Side-chain replacements in a minibinder against a Type I restriction enzyme R subunit

The starting design was a helical minibinder of 89 residues that lay with its second and third helices against its target, the R subunit of a Type I restriction enzyme from an unclassified Luteibacter. The target sequence may represent a single domain of that protein. Every complex described here was modelled, and every binding outcome was predicted from those models rather than measured.

Target sequence: MGWNDHIDNDLTALLKELISAGFVFEGGAPFDVAQKVIADGKVSLTPVETNVFEEQLVPALRALEEAKLEDDVEDALGLPPPGGDRPPRPG

Starting design: MSEKERFLLFIKLIKKDLKKFKKLAKEVGDKESIKFAKSALKFIKSVEKAAKKDVKKGRKLLKIGKNIMNNNMKDYLKKLKKKKKKLSQ

Co-folded model of the target and the binder:
């Protein structure tokens, strides 16, 4: 299933986060493919680049989203947000 | 041996492999492979630091980046072995 233009904004943000957090290493094909998706969208990828994206970047994005979902569950339990203007913890 | 100690030993082995890779990259003089090795070591040290506090957190970080790191290293190893063979001819 391909991504459309308004999904590309969410994808772009996640790819930027993946890179800035140090999970994608400069000088490798996954880095170049991630940057191309950020700049030109997923539709710009050649078949080889699409394979790199789907085999390497997508699994990393899924793992990142899983980690963020666990943080969201903690927020739903009433824990304070990170760096917020509230006290750092209840109790 | 505890689960945390077992994981940290596994991370230590990954660090050893990356340091060996970095040495090869420096011997060949491949600037891109050296840059990758430095970035990958920084990532693995972050995983180690997180795991010392909470092994579950260390596992999450490793899961995010491990596949990318391994595929990059595999591709660079092919390149470096080819370059090293050419240099010795």
């Amino acid at each position: 299933m391909g991504w459309n233009d308004h999904i590309d904004n969410d994808l772009t943000a996640l790819l930027k986060e993946l890179i800035s957090a140090g999970f994608v290493f400069e000088g490798g094909a996954p880095f170049d493919v991630a940057q191309k998706v950020i700049a030109d969208g997923k539709v710009s990828l050649t078949p080889v680049e699409t394979n790199v994206f789907e085999e390497q970047l997508v699994p990393a994005l899924r793992a990142l989203e899983e980690a963020k979902l666990e943080d969201d569950v903690e927020d739903a339990l009433g824990l304070p947000p990170p760096g917020g203007d509230r006290p750092p913890r209840p109790g | 041996m505890s689960e945390k100690e077992r994981f940290l030993l596994f991370i230590k082995l990954i660090k050893k492999d990356l340091k060996k890779f970095k040495k090869l990259a420096k011997e060949v003089g491949d600037k891109e492979s050296i840059k990758f090795a430095k970035s990958a070591l920084k990532f693995i040290k972050s995983v180690e630091k997180a795991a010392k506090k909470d092994v579950k957190k260390g596992r999450k970080l490793l899961k995010i980046g491990k596949n990318i790191m391994n595929n990059n290293m595999k591709d660079y190893l092919k390149k470096l072995k080819k370059k090293k063979k050419k240099l010795s001819q």

The binder covered a target loop, running from Gly22 to Gly28, and parts of the nearby helices. In that loop, target Phe23 was met by binder Phe43, Leu61 and Ile64, and target Phe25 by binder Phe36, Ser39, Phe43, Ile68 and Met69. Binder Lys35 lay against target Glu26.

Along the binder's third helix, Lys60 and Lys63 formed salt bridges with target Glu70 and Glu66, respectively. Farther on, binder Asn71 touched target Gln56 and binder Asn72 touched target Pro30, while binder Asn67 and Tyr76 made hydrogen bonds to the target backbone at Glu55 and Gly27.

Each mutant was made from the best design so far, called the incumbent, and compared with it. All replacements were in the binder, and the starting design was the first incumbent.

1. The replacement p.Ile68Ser was predicted to impair binding severely. In the incumbent, Ile68 reached from the third helix to target Phe25, Pro30 and Gln56; with serine there, the binder could not be placed on the target with confidence. A small hydroxyl side chain probably left this largely nonpolar patch poorly covered.

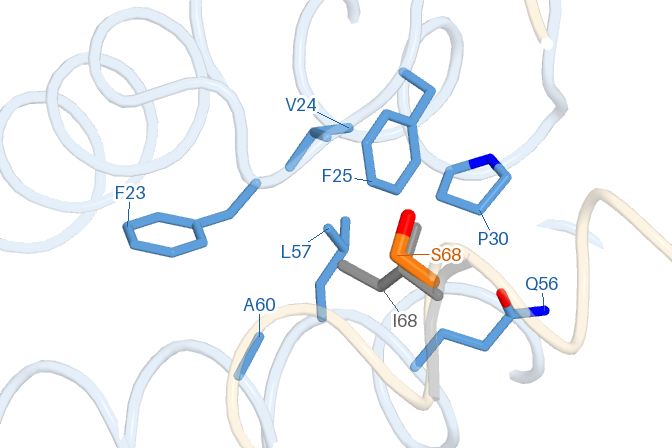
The p.Ile68Ser mutant laid onto the incumbent's pose, with the old side chain in gray, the new one in orange and target residues, including Phe25, Pro30 and Gln56, in blue. Here and below, any dashes link polar atoms that lie close in one sampled model; a bond that most other predictions lack is treated as absent in the text.

2. The pair p.Lys60Met + p.Lys63Asn was predicted to be neutral and was not kept. Binder Lys60 had lain against target Ala67 and Glu70, whereas Met60 met Glu70 and Val73. Binder Asn63 only grazed target Ala63, and the salt bridges to Glu70 and Glu66 were gone. Elsewhere, target Asp72 gained a contact with binder Lys57 but also came near the like charge of binder Asp54. The salt bridges seemed dispensable in this setting, although new packing may have offset their loss.

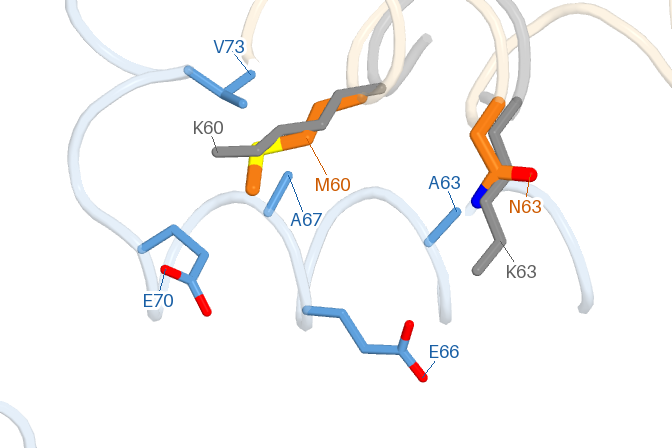
The replacements p.Lys60Met + p.Lys63Asn beside target Ala63, Glu66, Ala67, Glu70 and Val73.

3. The mutant p.Leu61Ile scored about level with the incumbent, which stayed in place. Both leucine and isoleucine at this third-helix position rested on target Phe23. The two are equal in size and similarly nonpolar, so the contact apparently tolerated a shift in branching.

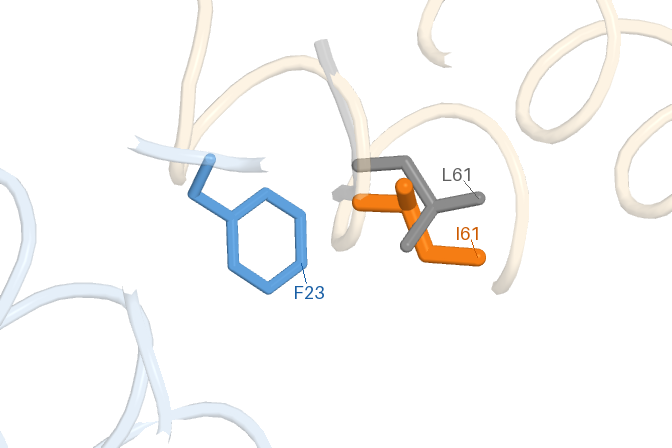
The replacement p.Leu61Ile next to target Phe23.

4. With p.Phe36Ser, affinity was expected to fall sharply. Binder Phe36, on the second helix, had lain against target Phe25, and the serine mutant had no reliable bound arrangement. Two aromatic rings in contact can bury a broad nonpolar surface, which serine was presumably too small and too polar to reproduce.

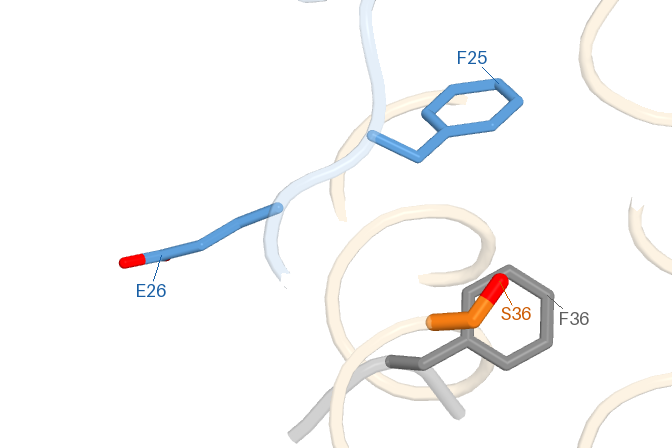
The site of p.Phe36Ser, with target Phe25 and Glu26.

5. The charge reversal p.Lys60Glu was predicted to be strongly deleterious. The lysine had paired with target Glu70 and touched target Ala67, but no trustworthy complex emerged with glutamate. Because mutant 2 had lost the same salt bridge without a net cost, the likelier cause was repulsion from placing a negative charge beside an acidic target helix. Removing a charge and reversing it are different tests.

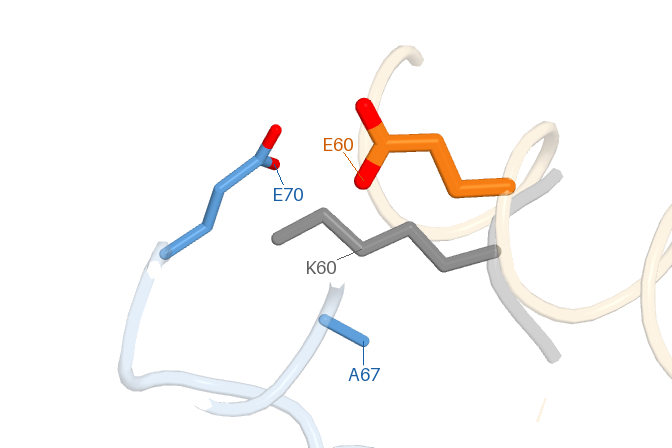
The replacement p.Lys60Glu with target Ala67 and Glu70.

6. The double mutant p.Leu61Ile + p.Ile68Val scored far below the incumbent. Binder Leu61 had contacted target Phe23, and binder Ile68 target Phe25, Pro30 and Gln56; the mutant's placement was uncertain. Since p.Leu61Ile alone had been neutral, suspicion fell on the valine, which is one carbon smaller than isoleucine and may have underfilled the site. It was not tried alone, however, so a joint effect remained possible.

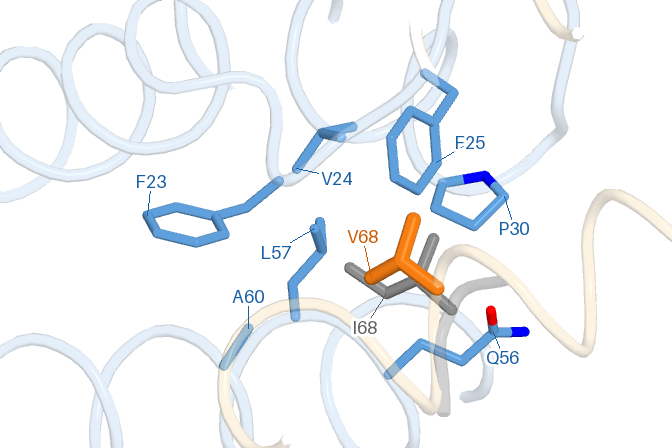
The p.Ile68Val replacement among target residues including Phe23, Phe25, Pro30 and Gln56.

7. The replacement p.Ala40Leu was expected to hurt binding. Binder Ala40, on the second helix, had only brushed target Phe25, and the leucine mutant could not be positioned reliably. A light contact need not mean spare room: a larger side chain here may have crowded binder Phe36 and Phe43, which met the same target ring.

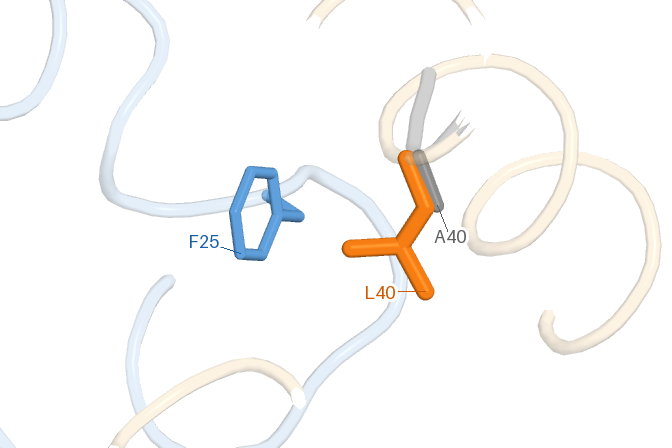
The replacement p.Ala40Leu beside target Phe25.

8. Together, p.Leu61Trp + p.Asn72Tyr were predicted to impair binding greatly. The original leucine had met target Phe23 and the asparagine target Pro30, but the model gave no dependable contacts for their successors. Both replacements put bulky rings on the third helix, and either might have kept it from seating. Their effects could not be separated.

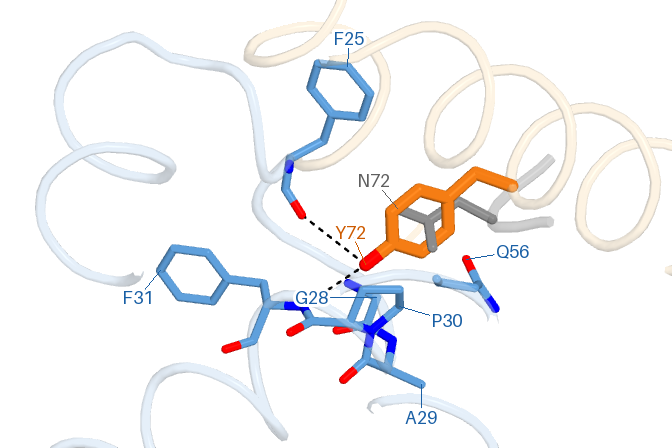
The p.Asn72Tyr replacement with nearby target residues, including Phe25, Gly28, Ala29 and Pro30.

9. A large loss of affinity was expected from p.Met69Gln. Binder Met69, on the third helix, had pressed against target Phe25, whereas the glutamine mutant found no well-defined position on the target. Glutamine has roughly the reach of methionine, so polarity was the more plausible problem: an amide is costly to bury without hydrogen-bond partners.

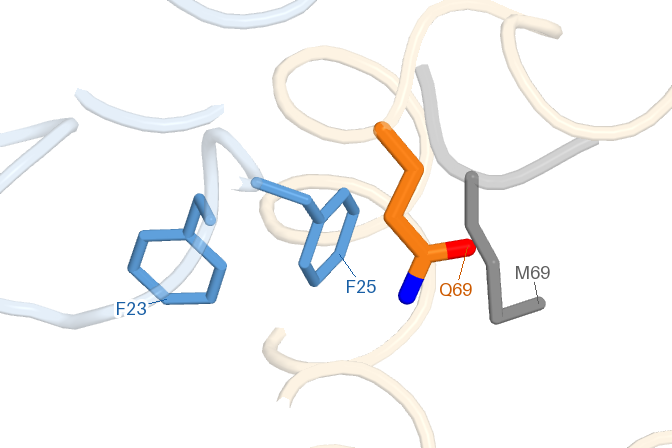
The p.Met69Gln mutant superposed on the incumbent's pose, with target Phe23 and Phe25.

10. The combination p.Phe36Tyr + p.Phe43Met was predicted to be highly deleterious. Binder Phe36 had touched target Phe25, while binder Phe43 had spanned target Phe23 and Phe25. No credible bound pose remained. The added hydroxyl at position 36, the lost ring at position 43, or both may have upset the aromatic cluster, conservative as each replacement looked.

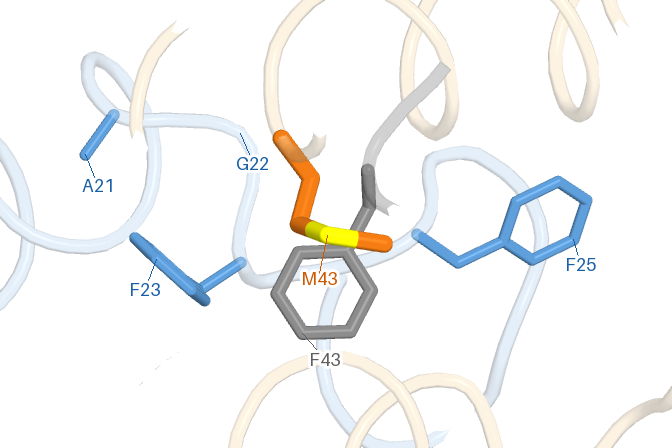
The p.Phe43Met replacement with target Ala21, Gly22, Phe23 and Phe25.

11. The mutant p.Phe36Ile scored far below the incumbent. The contact between binder Phe36 and target Phe25 gave way to a complex too uncertain to interpret. Read alongside mutant 4, this suggested that nonpolar character alone was insufficient at position 36, and that the reach or flat shape of phenylalanine mattered.

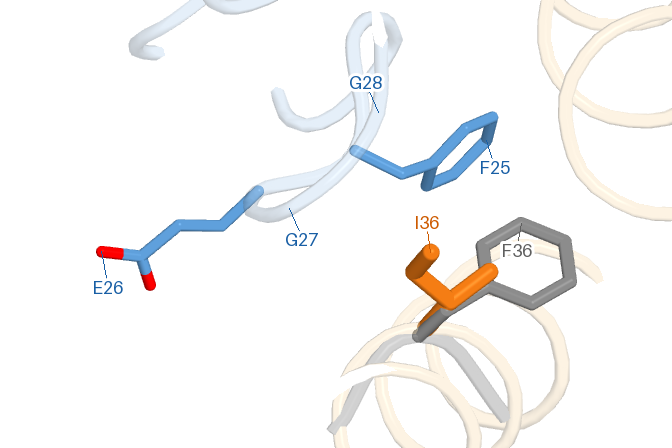
The p.Phe36Ile mutant laid onto the incumbent's pose, beside target Phe25, Glu26, Gly27 and Gly28.

12. The replacement p.Ile68Glu was expected to reduce affinity drastically. Where isoleucine had fitted against target Phe25, Pro30 and Gln56, glutamate yielded no convincing complex. A carboxylate in that site would probably have had to shed water with no positive partner to compensate.

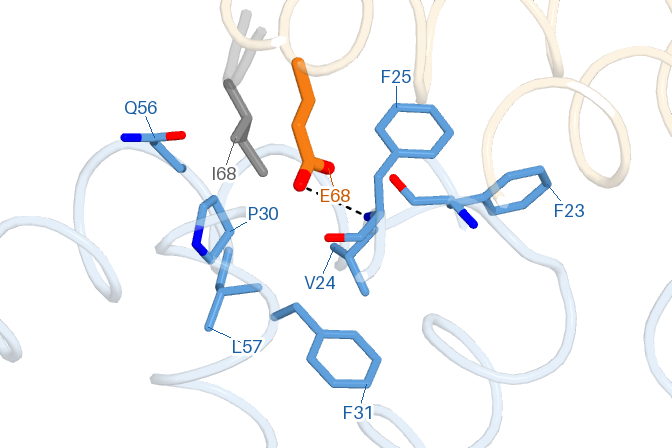
The site of p.Ile68Glu, with target residues including Phe25, Pro30, Phe31 and Gln56.

13. Introducing p.Ile68Lys was predicted to hurt binding badly. Again the packing on target Phe25, Pro30 and Gln56 had no reliable counterpart in the mutant. The target was acidic overall, yet a positive charge fared poorly here too. All the variants at binder position 68 were consistent with a local need for a nonpolar side chain of sufficient size.

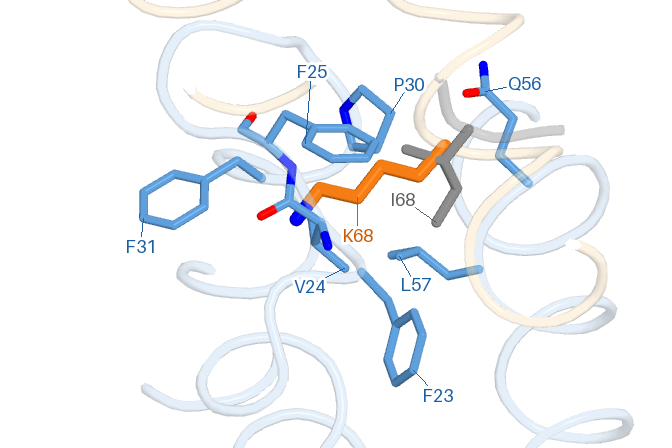
The p.Ile68Lys mutant overlaid on the incumbent's pose, near target Phe25, Pro30, Gln56 and Leu57.

14. The pair p.Ala40Gln + p.Asn72Lys scored far below the incumbent. Binder Ala40 had lightly touched target Phe25 and binder Asn72 had rested on target Pro30; how the mutant would sit was unresolved. Crowding at position 40 would agree with mutant 7, but the long, charged lysine at position 72 could also have contributed.

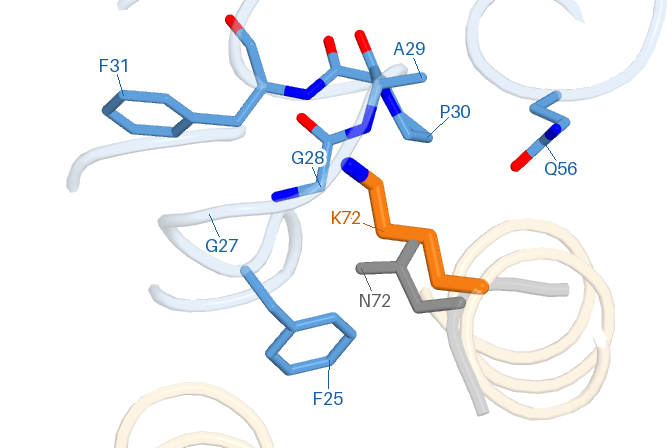
The p.Asn72Lys replacement, with the mutant laid onto the incumbent's pose, near target Gly27, Gly28, Ala29 and Pro30.

15. The replacement p.Asn71Asp was predicted to impair binding. Binder Asn71 had lain against target Gln56, and the aspartate mutant lacked a dependable pose. The shape hardly changed, so the cost presumably came from adding a negative charge or losing the amide's ability to donate hydrogen bonds.

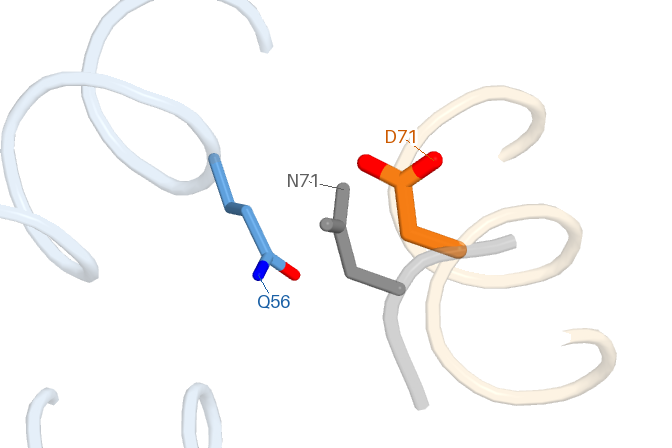
The replacement p.Asn71Asp next to target Gln56.

16. The mutant p.Asn72Asp was expected to enhance affinity, and it became the incumbent. Binder Asn72 had packed against target Pro30, whereas Asp72 made only glancing contact with target Phe25, Gly28, Ala29 and Pro30. These contacts did not explain the gain. The same chemical exchange had gone the other way one residue earlier, a reminder that neighbours on a helix point about 100 degrees apart and meet different surroundings.

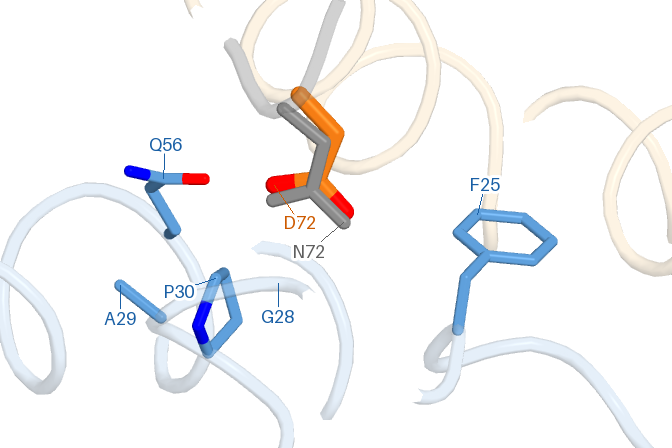
The replacement p.Asn72Asp with target Phe25, Gly28, Ala29, Pro30 and Gln56.

17. Added to the Asp72 incumbent, p.Ser46Met + p.Tyr76Phe were predicted to improve binding, and both were carried forward. Binder Ser46, on the second helix, had made no lasting contact with the target, but Met46 reached target Phe23. Binder Tyr76 had touched target Gly27 and hydrogen-bonded to its backbone; Phe76 gave up that bond and lay across Gly27 and Gly28. Methionine plausibly extended the nonpolar cover of Phe23, while glycines, lacking side chains, let a ring approach the backbone closely. Neither replacement was tested alone, so the credit belonged to the pair.

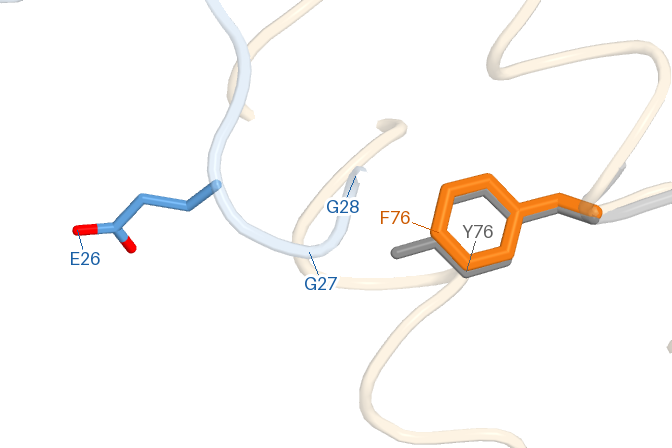
The p.Tyr76Phe replacement beside target Glu26, Gly27 and Gly28.

18. The mutant p.Ile64Phe + p.Phe76Tyr scored far below the new incumbent. Binder Ile64 had nestled against target Phe23, Ala63 and Leu64, and binder Phe76 against target Gly27 and Gly28. After the change, no bound arrangement was convincing. Tyrosine at position 76 had been compatible with a defined pose in earlier designs, which pointed to an oversized ring at position 64, though the reversion may have added to the loss.

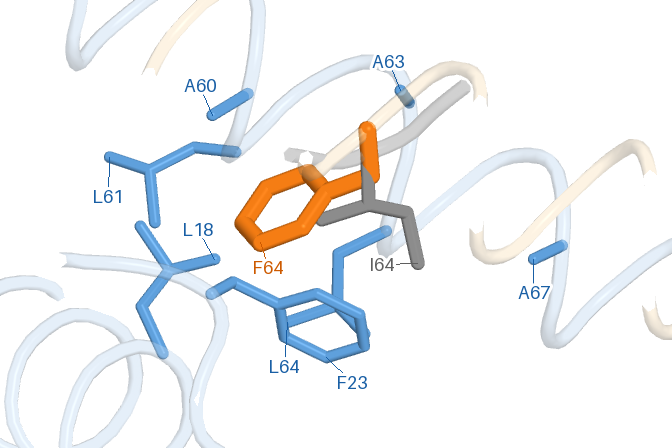
The p.Ile64Phe replacement, with the mutant superposed on the incumbent's pose, among target residues including Leu18, Phe23, Ala63 and Leu64.

19. The replacement p.Asn67Val was predicted to be neutral and was not adopted. Binder Asn67, hydrogen-bonded to the target backbone in the starting design, only skimmed target Glu55 and Gln56 in the incumbent. Val67 sat more firmly on Gln56 without an evident benefit, suggesting that this contact contributed little.

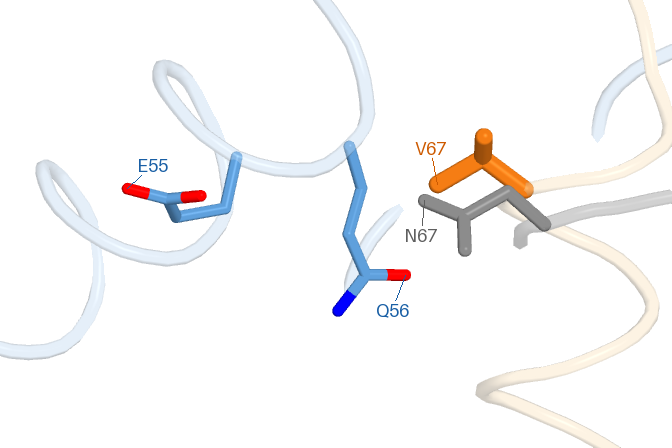
The replacement p.Asn67Val with target Glu55 and Gln56.

The best design overall was mutant 17, which carried p.Ser46Met + p.Asn72Asp + p.Tyr76Phe relative to the start. It scored far above the starting design, and its interface was predicted with confidence.

Final design: MSEKERFLLFIKLIKKDLKKFKKLAKEVGDKESIKFAKSALKFIKMVEKAAKKDVKKGRKLLKIGKNIMNNDMKDFLKKLKKKKKKLSQ

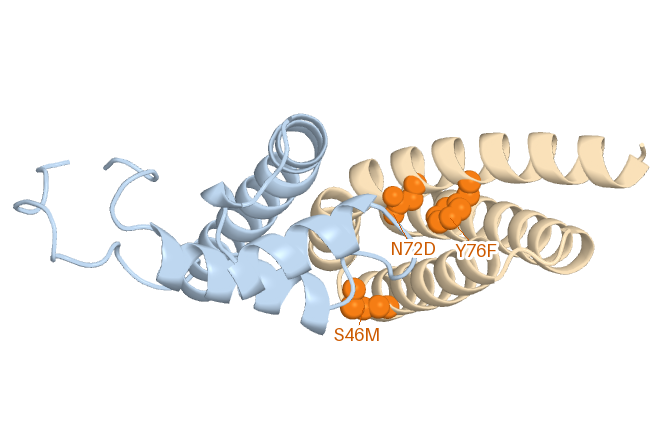
The whole final complex, with the target in pale blue, the binder in pale orange and the side chains from p.Ser46Met + p.Asn72Asp + p.Tyr76Phe as orange spheres.

Above all, the predictions favored a close-fitting nonpolar surface around target Phe23 and Phe25. Single replacements argued for phenylalanine at binder position 36, isoleucine at 68 and methionine at 69, with a small residue such as alanine at 40. Binder Phe43 and Ile64 belonged to the same cluster, although the case for keeping them came only from double mutants. Position 61 accepted either leucine or isoleucine.

Around that core, the predictions favored aspartate at binder position 72, asparagine over aspartate at 71, and the pairing of Met46, against target Phe23, with Phe76, over the target's loop glycines. Binder position 67 tolerated valine, and the lysines at 60 and 63 could be exchanged together for methionine and asparagine. The changes to avoid, by these predictions, were polar or charged side chains in the nonpolar cluster, smaller residues at 36 and probably 68, added bulk at 40 and probably 64, and a negative charge at 71 or at 60, where the binder faced target Glu70.